Minibinder designs against 8-oxo-dGTP diphosphatase from Eubacteriales

Target sequence: MELWDVLDKNRKKTRRIVERGKPMNPGEFHLVVFAFIKNSKGQILISKRTPNKAFPNTWEITGGSAIAGEDSFRAIVREVKEELGIELTSNGRIIRSTVHEGECSYFADVWLFEQDIDIEDVICQPEEVSEAKLVSKEEIYRLFEEGIFMVGKPSIIEWLQLI

Starting binder sequence: MDESQLTRREKALLRLIRNSLEAAEKNGEKPDALKVPKGMSAEEFYEALAKIYPEEFGMDFSEEGISVERLEIILRLLQ

A model of the two together, with the target as the first chain:
């Protein structure tokens, strides 16, 4: 059971907590976070979804929903640690924040962390991630064009230009 | 069907969906696999994609990229 803090339109916590997958009221939001982790060579850490997930065998950057009690930073640090076994050692920065209103409204923060990662230190969560690698932006564009990189809000190309 | 009316992002989405459907066919359907049955409406297709994409990335297609009208074109190319 995954619980989310409910935020208002001004991104303030409302004290309401909702279970993932349960209806949210109009004007209620949750928080989603994503991380670009870029090394000193300009390579980005990406991970491959397992065969058991929707969009199987497809590459992505790490992300997920903030759980109740987390701010944006704690959420992304937890997601990276859980999925890839990586301890983020810097404060990072948010390079893009967006808002989406729909049946399940949310704020999205896109983080950038600059950190040298030894790929041998990555520990993939076996139920979520089958493989990780460090790749150039150009490789991500190629994977995107081939339809084996998660599209995100079809904005991954724009996000790559920010880093 | 002709992909020439699709943008770069829409072509990438079309290819992503085709790859996902092909993987499901080869490896058997998973409980969470995306399904595009014949007769699916554009609204149903949008809802299915939005559910999968927001769940994995917390994102929705409508605000930053692909409208329901554009998804209708993609859906026709899948069927």
């Amino acid at each position: 059971m995954e619980l989310w803090d409910v935020l208002d339109k001004n991104r303030k916590k409302t004290r309401r907590i909702v279970e993932r997958g349960k209806p949210m009221n109009p004007g209620e939001f949750h928080l989603v976070v994503f991380a670009f982790i870029k090394n000193s060579k300009g390579q980005i850490l990406i991970s491959k979804r397992t065969p058991n997930k929707a969009f199987p065998n497809t590459w992505e950057i790490t992300g997920g929903s903030a759980i109740a009690g987390e701010d944006s930073f704690r959420a992304i640090v937890r997601e990276v640690k859980e999925e890839l076994g990586i301890e983020l050692t810097s404060n990072g920065r948010i390079i893009r924040s967006t808002v989406h209103e729909g049946e399940c409204s949310y704020f999205a923060d896109v983080w950038l962390f600059e950190q040298d990662i030894d790929i041998e230190d990555v520990i993939c969560q076996p139920e979520e991630v089958s493989e990780a690698k460090l790749v150039s932006k150009e490789e991500i564009y190629r994977l995107f064009e081939e339809g084996i990189f998660m599209v995100g809000k079809p904005s991954i190309i724009e996000w790559l230009q920010l880093i | 069907m002709d992909e020439s009316q699709l943008t770069r992002r829409e072509k990438a989405l079309l290819r992503l969906i085709r790859n996902s459907l092909e993987a499901a066919e080869k490896n058997g359907e998973k409980p969470d696999a995306l399904k595009v049955p014949k007769g699916m409406s554009a609204e149903e297709f949008y809802e299915a994609l939005a559910k999968i994409y927001p769940e994995e990335f917390g994102m929705d297609f409508s605000e930053e990229g692909i409208s329901v009208e554009r998804l209708e074109i993609i859906l026709r190319l899948l069927q």

All structures and all gains, losses and ties described here were computed, not measured.

Variant 1. The starting design, as the first incumbent, received F57V and D60E. Binder F57, in helix 2, had packed on target M150 and G152, while loop residue D60 grazed target K153. With these edits, predicted affinity stayed about level, and neither was kept. V57 lay against target F34, and E60 against target V151 and G152, so new packing may have offset what was lost.

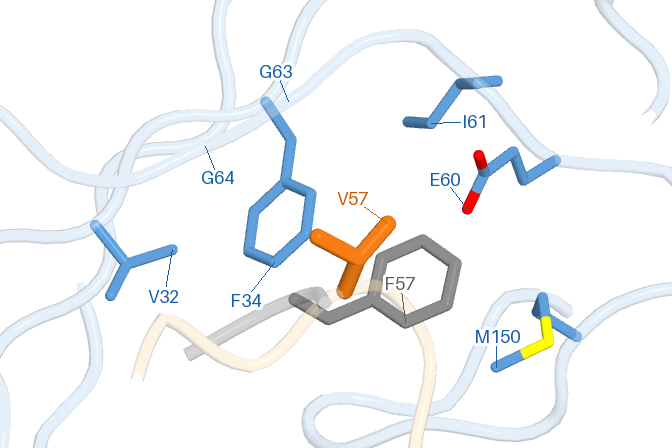
F57V near target V32, F34 and M150, with the old side chain gray, the new one orange and target residues blue. Here and below, any dashes link polar atoms that lie close in one sampled model; only those that persist from model to model count as bonds in the text.

Variant 2. P54F replaced a helix 2 proline that had only brushed target Y106. Introduced into the incumbent, it produced a large gain in predicted binding and was carried forward. F54 packed on target G21 and C104, and the backbones of binder E56 and G58 gained hydrogen bonds to target R20 and H30, respectively, although binder E55 lost its salt bridge to R20. The ring probably covered surface that proline could not reach, and removing proline may have let the helix reseat.

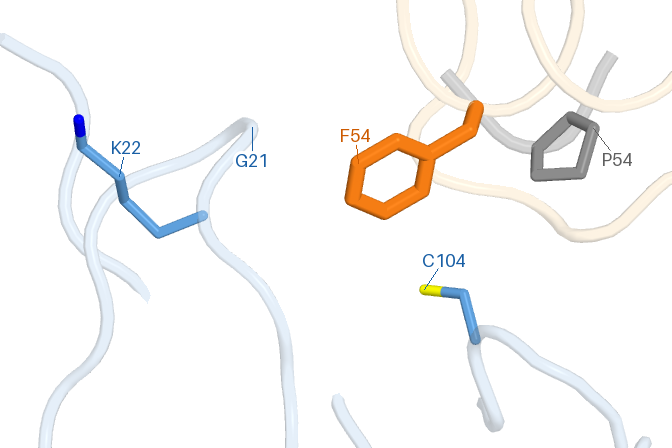
P54F near target G21, K22 and C104, with the old binder laid onto the new pose.

Variant 3. M1P, K30P, M59L and E63A all fell in loops. Binder K30 had touched target N52, and M59 had packed on target V32, F34, Y106 and K153; M1 and E63 had no steady contact. Per the model, the set probably boosted affinity, and it became the incumbent. P30 added target K53, L59 kept the hydrophobic partners, and A63 settled on target H100, which gained hydrogen bonds from binder D60 and S62. P1 remained free. A better seated loop could explain the gain, but no single edit could be credited.

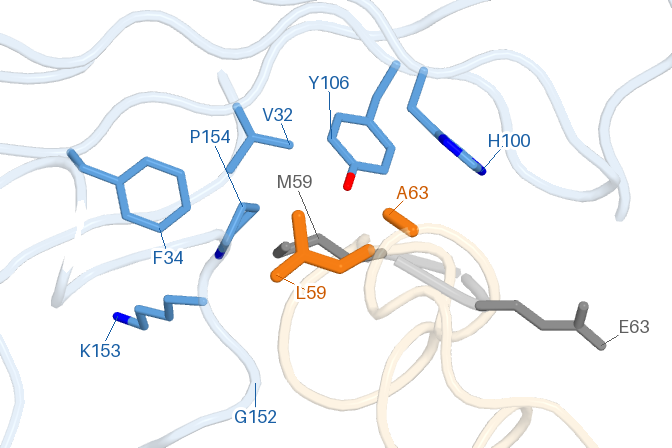
M59L and E63A among target V32, F34, H100 and Y106.

Variant 4. R15D changed a helix 1 arginine that had hydrogen-bonded to the backbone of target E145 and packed on target E146. The edit severely compromised predicted affinity and was dropped. D15 only skimmed that region. Aspartate was probably too short, could not donate the hydrogen bond, and brought negative charge toward the target's glutamates.

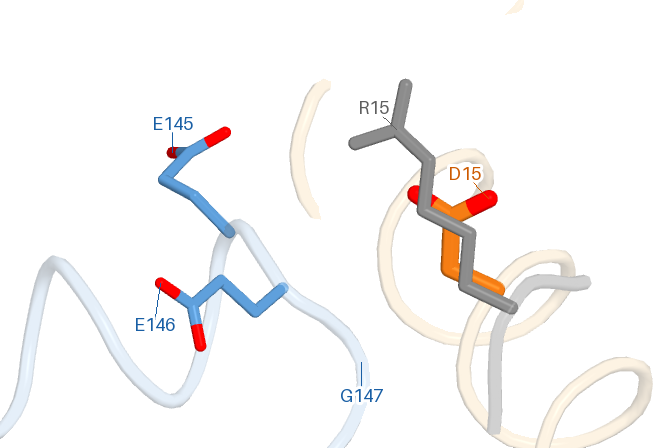
R15D beside target E145, E146 and G147.

Variant 5. Y53D replaced a helix 2 tyrosine that had rested on target F55 and G152. With it in place, the modelled binder fell far short of the incumbent, which stood. D53 made only glancing contact with target H100 and Y106, and binder F54 and E56 lost contacts too. The ring likely both covered nonpolar surface and positioned its neighbours, which a small charged side chain could not do.

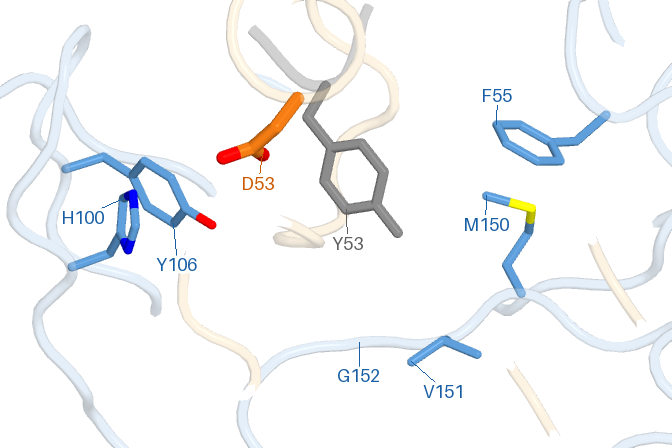
Y53D with target F55, H100, Y106 and G152.

Variant 6. F54R and E56D in helix 2 came with S62A and A63E in the following loop. Binder F54 had packed on target W4, G21 and C104, E56 had formed salt bridges with target R49 and K53, and S62 and A63 had engaged target H100. Judged against the incumbent, the set conferred diminished predicted binding and was discarded. R54 retained only C104, D56 lost the salt bridges, A62 lost its hydrogen bond, and E63 turned to target K153. Any of these changes could have contributed.

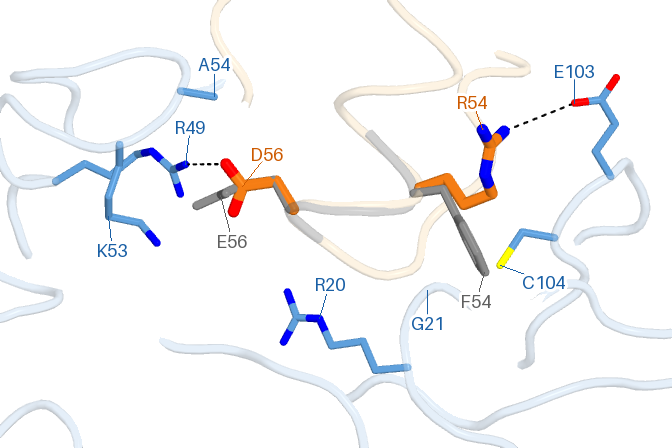
E56D and F54R near target G21, R49, K53 and C104.

Variant 7. S20N, F54N, E55D and L59I were combined. Binder S20, in helix 1, had touched target F55, and the E55 backbone had bonded to target R20; F54 had covered target W4, G21 and C104, and L59 target V32, F34 and Y106. Affinity was expected to fall steeply, so the incumbent remained. N20 added a hydrogen bond to the target F55 backbone and D55 kept its bond, but N54 hardly reached the target and I59 lost F34. Reduced hydrophobic packing was a plausible cause, though not isolated.

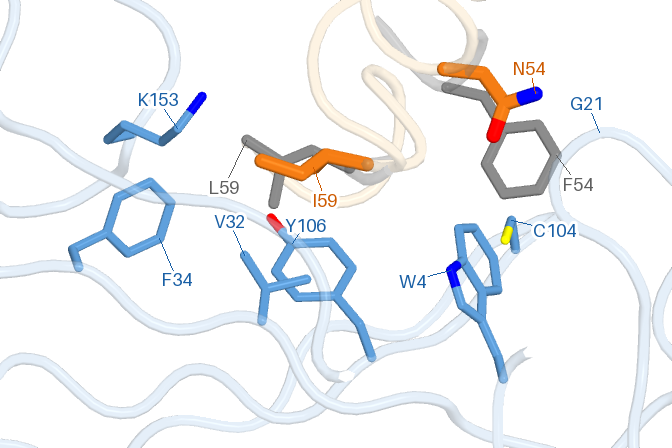
L59I and F54N with target W4, G21, V32, F34 and C104.

Variant 8. Y53A was paired with G58L. Binder Y53 had packed on target F55 and G152, and G58, in the loop after helix 2, had bonded through its backbone to target H30. Together the edits produced a large loss in computed binding and were not kept. The pose shifted, A53 had no steady contact, and L58 made only fleeting ones. Losing the ring may have sufficed, as Y53D suggested, but leucine may also have crowded the space glycine occupied.

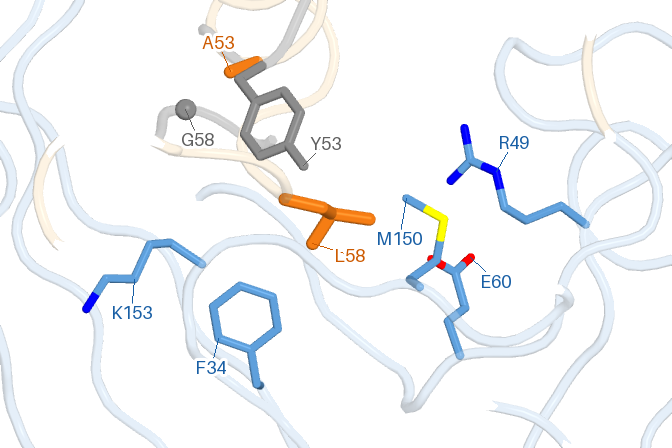
G58L and Y53A with target F34, R49, E60 and M150, the old binder laid onto the new pose.

Variant 9. E55H and G58L changed binder residues whose backbones had bonded to target R20 and H30, respectively. The model indicated much lower affinity, and the incumbent stayed. Neither new residue held a steady contact, and binder L59 came off target F34. Both G58L variants were consistent with a need for glycine's small size or backbone freedom, although neither tested it alone.

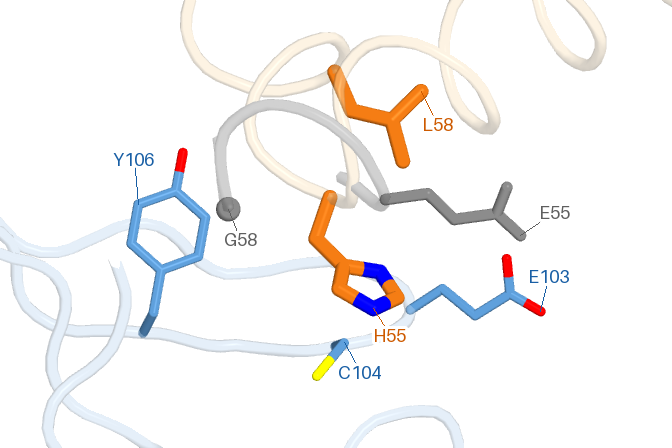
G58L and E55H with target E103, C104 and Y106, the old binder laid onto the new pose.

Variant 10. R8I and L13I in helix 1 joined E56Q and L59Y. Binder R8 had formed a salt bridge with target E145, and L13 had brushed target V151. E56 had paired with target R49 and K53, and L59 had packed on target V32, F34 and Y106. The edits badly compromised predicted affinity and were dropped. I13 packed on V151, but I8 and Q56 made no salt bridges, Y59 lost V32, and binder D60 let go of target H100 and C104. Neutralizing position 56 or displacing the loop with a bulky ring could each have mattered.

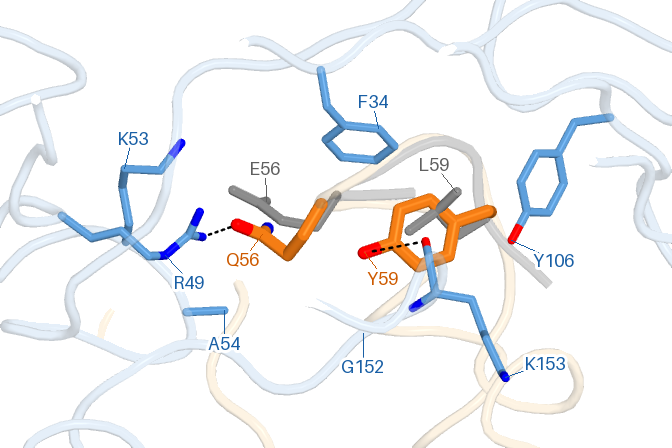
L59Y and E56Q near target F34, R49, K53 and Y106.

Variant 11. E29V and E64L each replaced a loop glutamate. Binder E29 had no steady contact, and E64 had packed on target G152. With both in place, the binder was predicted to outbind the incumbent, and took its place. V29 remained free, L64 still lay on G152, and binder Y53 gained a hydrogen bond to the backbone of target V151. Leucine may have suited this uncharged spot better, but the contacts explained little and the edits were not separated.

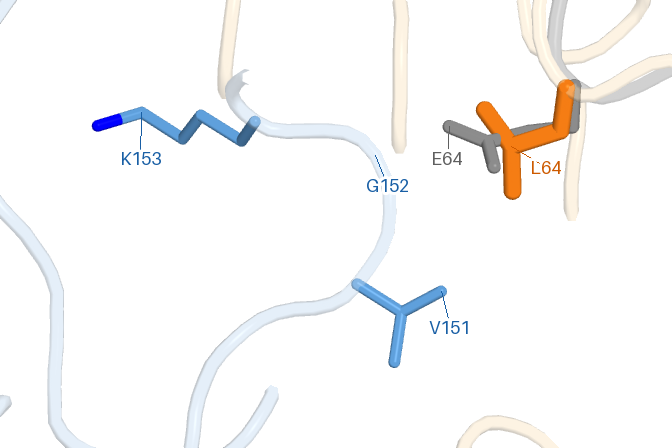
E64L beside target V151, G152 and K153.

Variant 12. L16V shortened a helix 1 side chain that had nestled among target F55, T58, G147, M150 and V151. Against the incumbent, it conferred greatly diminished predicted binding and was set aside. V16 reached only F55 and G147, and binder R15 and N19 lost hydrogen bonds to the backbones of target E145 and E146, respectively. Valine probably underfilled the pocket and let the helix slip, so being hydrophobic was not enough.

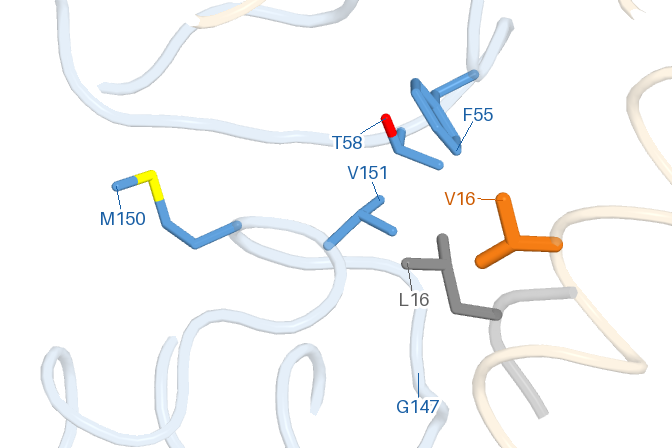
L16V among target F55, T58, G147, M150 and V151.

Variant 13. R8K altered a helix 1 arginine that had packed on target E145 and I157 and formed a salt bridge with E145. Affinity was expected to stay roughly put, and the incumbent was retained. K8 merely grazed target F144. The lost salt bridge therefore seemed to contribute little, at least while the position stayed positive.

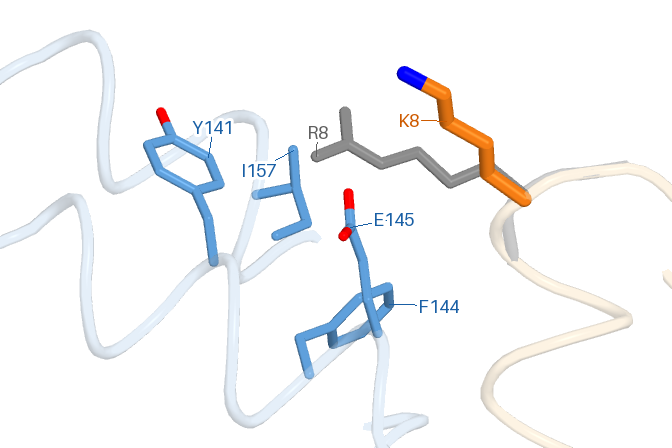
R8K near target F144, E145 and I157.

Variant 14. D60K reversed the charge of a loop aspartate that had hydrogen-bonded to target H100 and the backbones of target E103 and C104. It produced a loss in predicted binding and was not adopted. K60 packed on target Y106 instead, and binder S62 also lost its bond to H100. A short carboxylate can accept hydrogen bonds from histidine and backbone amides, a role lysine presumably could not fill.

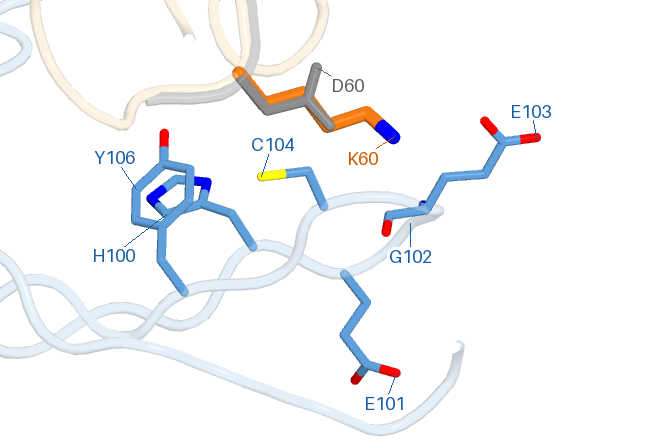
D60K with target H100, E103, C104 and Y106.

Variant 15. D32N and K35R fell in the loop between the helices. Binder D32 had skimmed target A54, and K35 had no steady contact. Per the model, the pair probably left affinity about unchanged, and neither was kept. N32 and R35 stayed just as peripheral, which likely explained the tolerance.

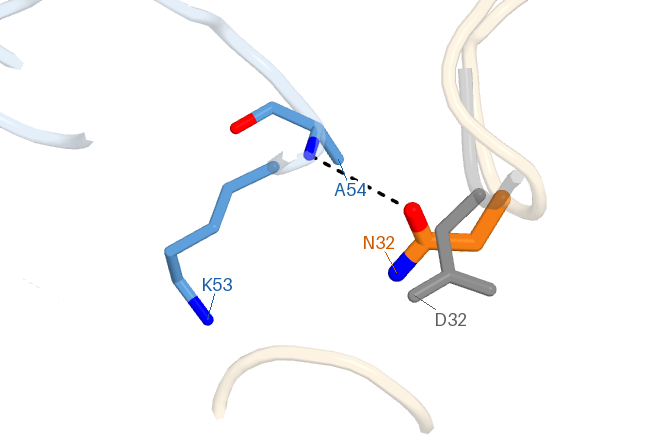
D32N beside target K53 and A54.

Variant 16. E55L and E56R replaced adjacent helix 2 glutamates. Both backbones had bonded to target R20, and binder E56 had formed salt bridges with target R49 and K53. The pair severely compromised predicted affinity and was dropped. The model could not place this binder reliably, leaving its contacts unknown. Repulsion between R56 and the target's positive residues was plausible, though E55L may have contributed.

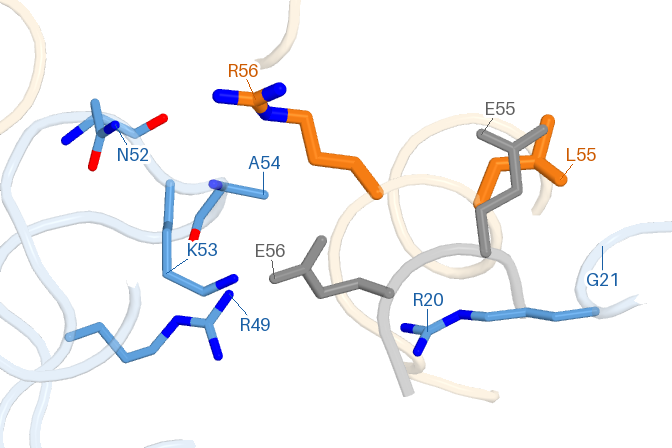
E56R and E55L near target R20, R49 and K53, with the variant laid onto the earlier design's pose.

Variant 17. D32N was tried alone, at the loop position that had brushed target A54. With it in place, the modelled binder roughly matched the incumbent, which stood. N32 touched A54 just as lightly, suggesting that the charge here mattered little.

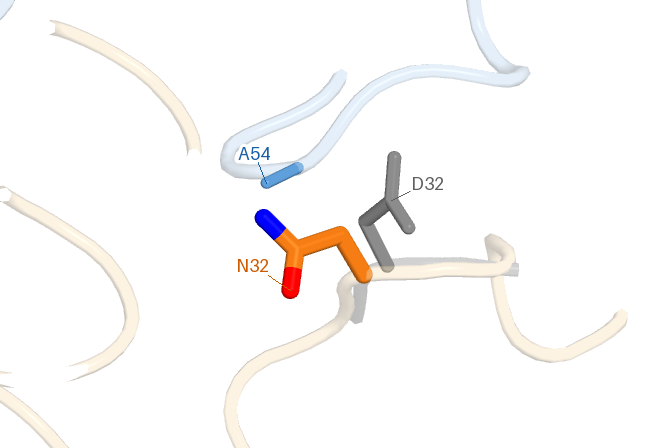
D32N next to target A54.

Variant 18. S20Y and D60F introduced aromatic rings. Binder S20 had touched target F55, and D60 had hydrogen-bonded to target H100, E103 and C104. Judged against the incumbent, the pair conferred far weaker predicted binding and was discarded. Y20 spread over target A54, F55 and P56, and F60 packed on E103 and C104, but the hydrogen bonds from positions 60 and 62 disappeared. Extra packing apparently did not compensate, although the bulk of Y20 may also have hurt.

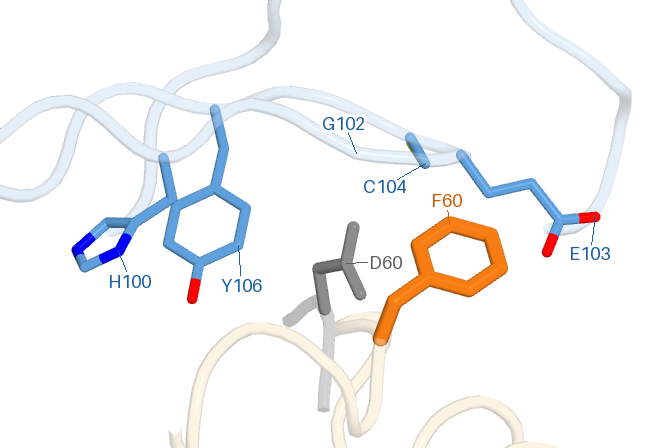
D60F with target H100, E103 and C104.

The best design was variant 11, carrying M1P, E29V, K30P, P54F, M59L, E63A and E64L. It was predicted to bind far better than the start, with a confidently modelled interface.

Final binder sequence: PDESQLTRREKALLRLIRNSLEAAEKNGVPPDALKVPKGMSAEEFYEALAKIYFEEFGLDFSALGISVERLEIILRLLQ

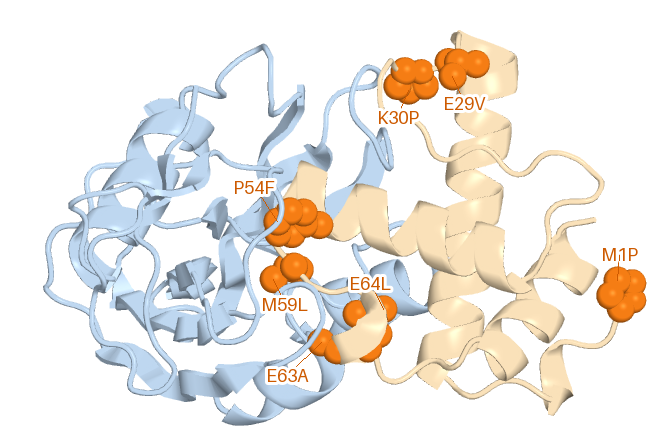
The final complex, with the target pale blue, the binder pale orange and side chains that differ from the start as orange spheres.

For this target, the predictions favored well-fitted hydrophobic side chains: binder L16 in the pocket around target F55, M150 and V151, Y53 against target F55, and F54 across target W4, G21 and C104. They also favored long, positive R15 reaching the target E145 backbone, and D60 accepting hydrogen bonds around target H100, E103 and C104. Evidence from combined edits, and thus less certain, pointed to glutamate at 56 facing target R49 and K53, glycine at 58 beside target H30, and leucine at 59 on target V32, F34 and Y106.

Binder positions 32 and 35 tolerated similar residues, position 8 accepted lysine, and position 57 accepted valine alongside D60E in the starting design. The predictions argued against shrinking the side chains at 16, 53 or 54, reversing the charge at 15, 56 or 60, adding bulk at 58, and trading the hydrogen bonds of D60 for packing.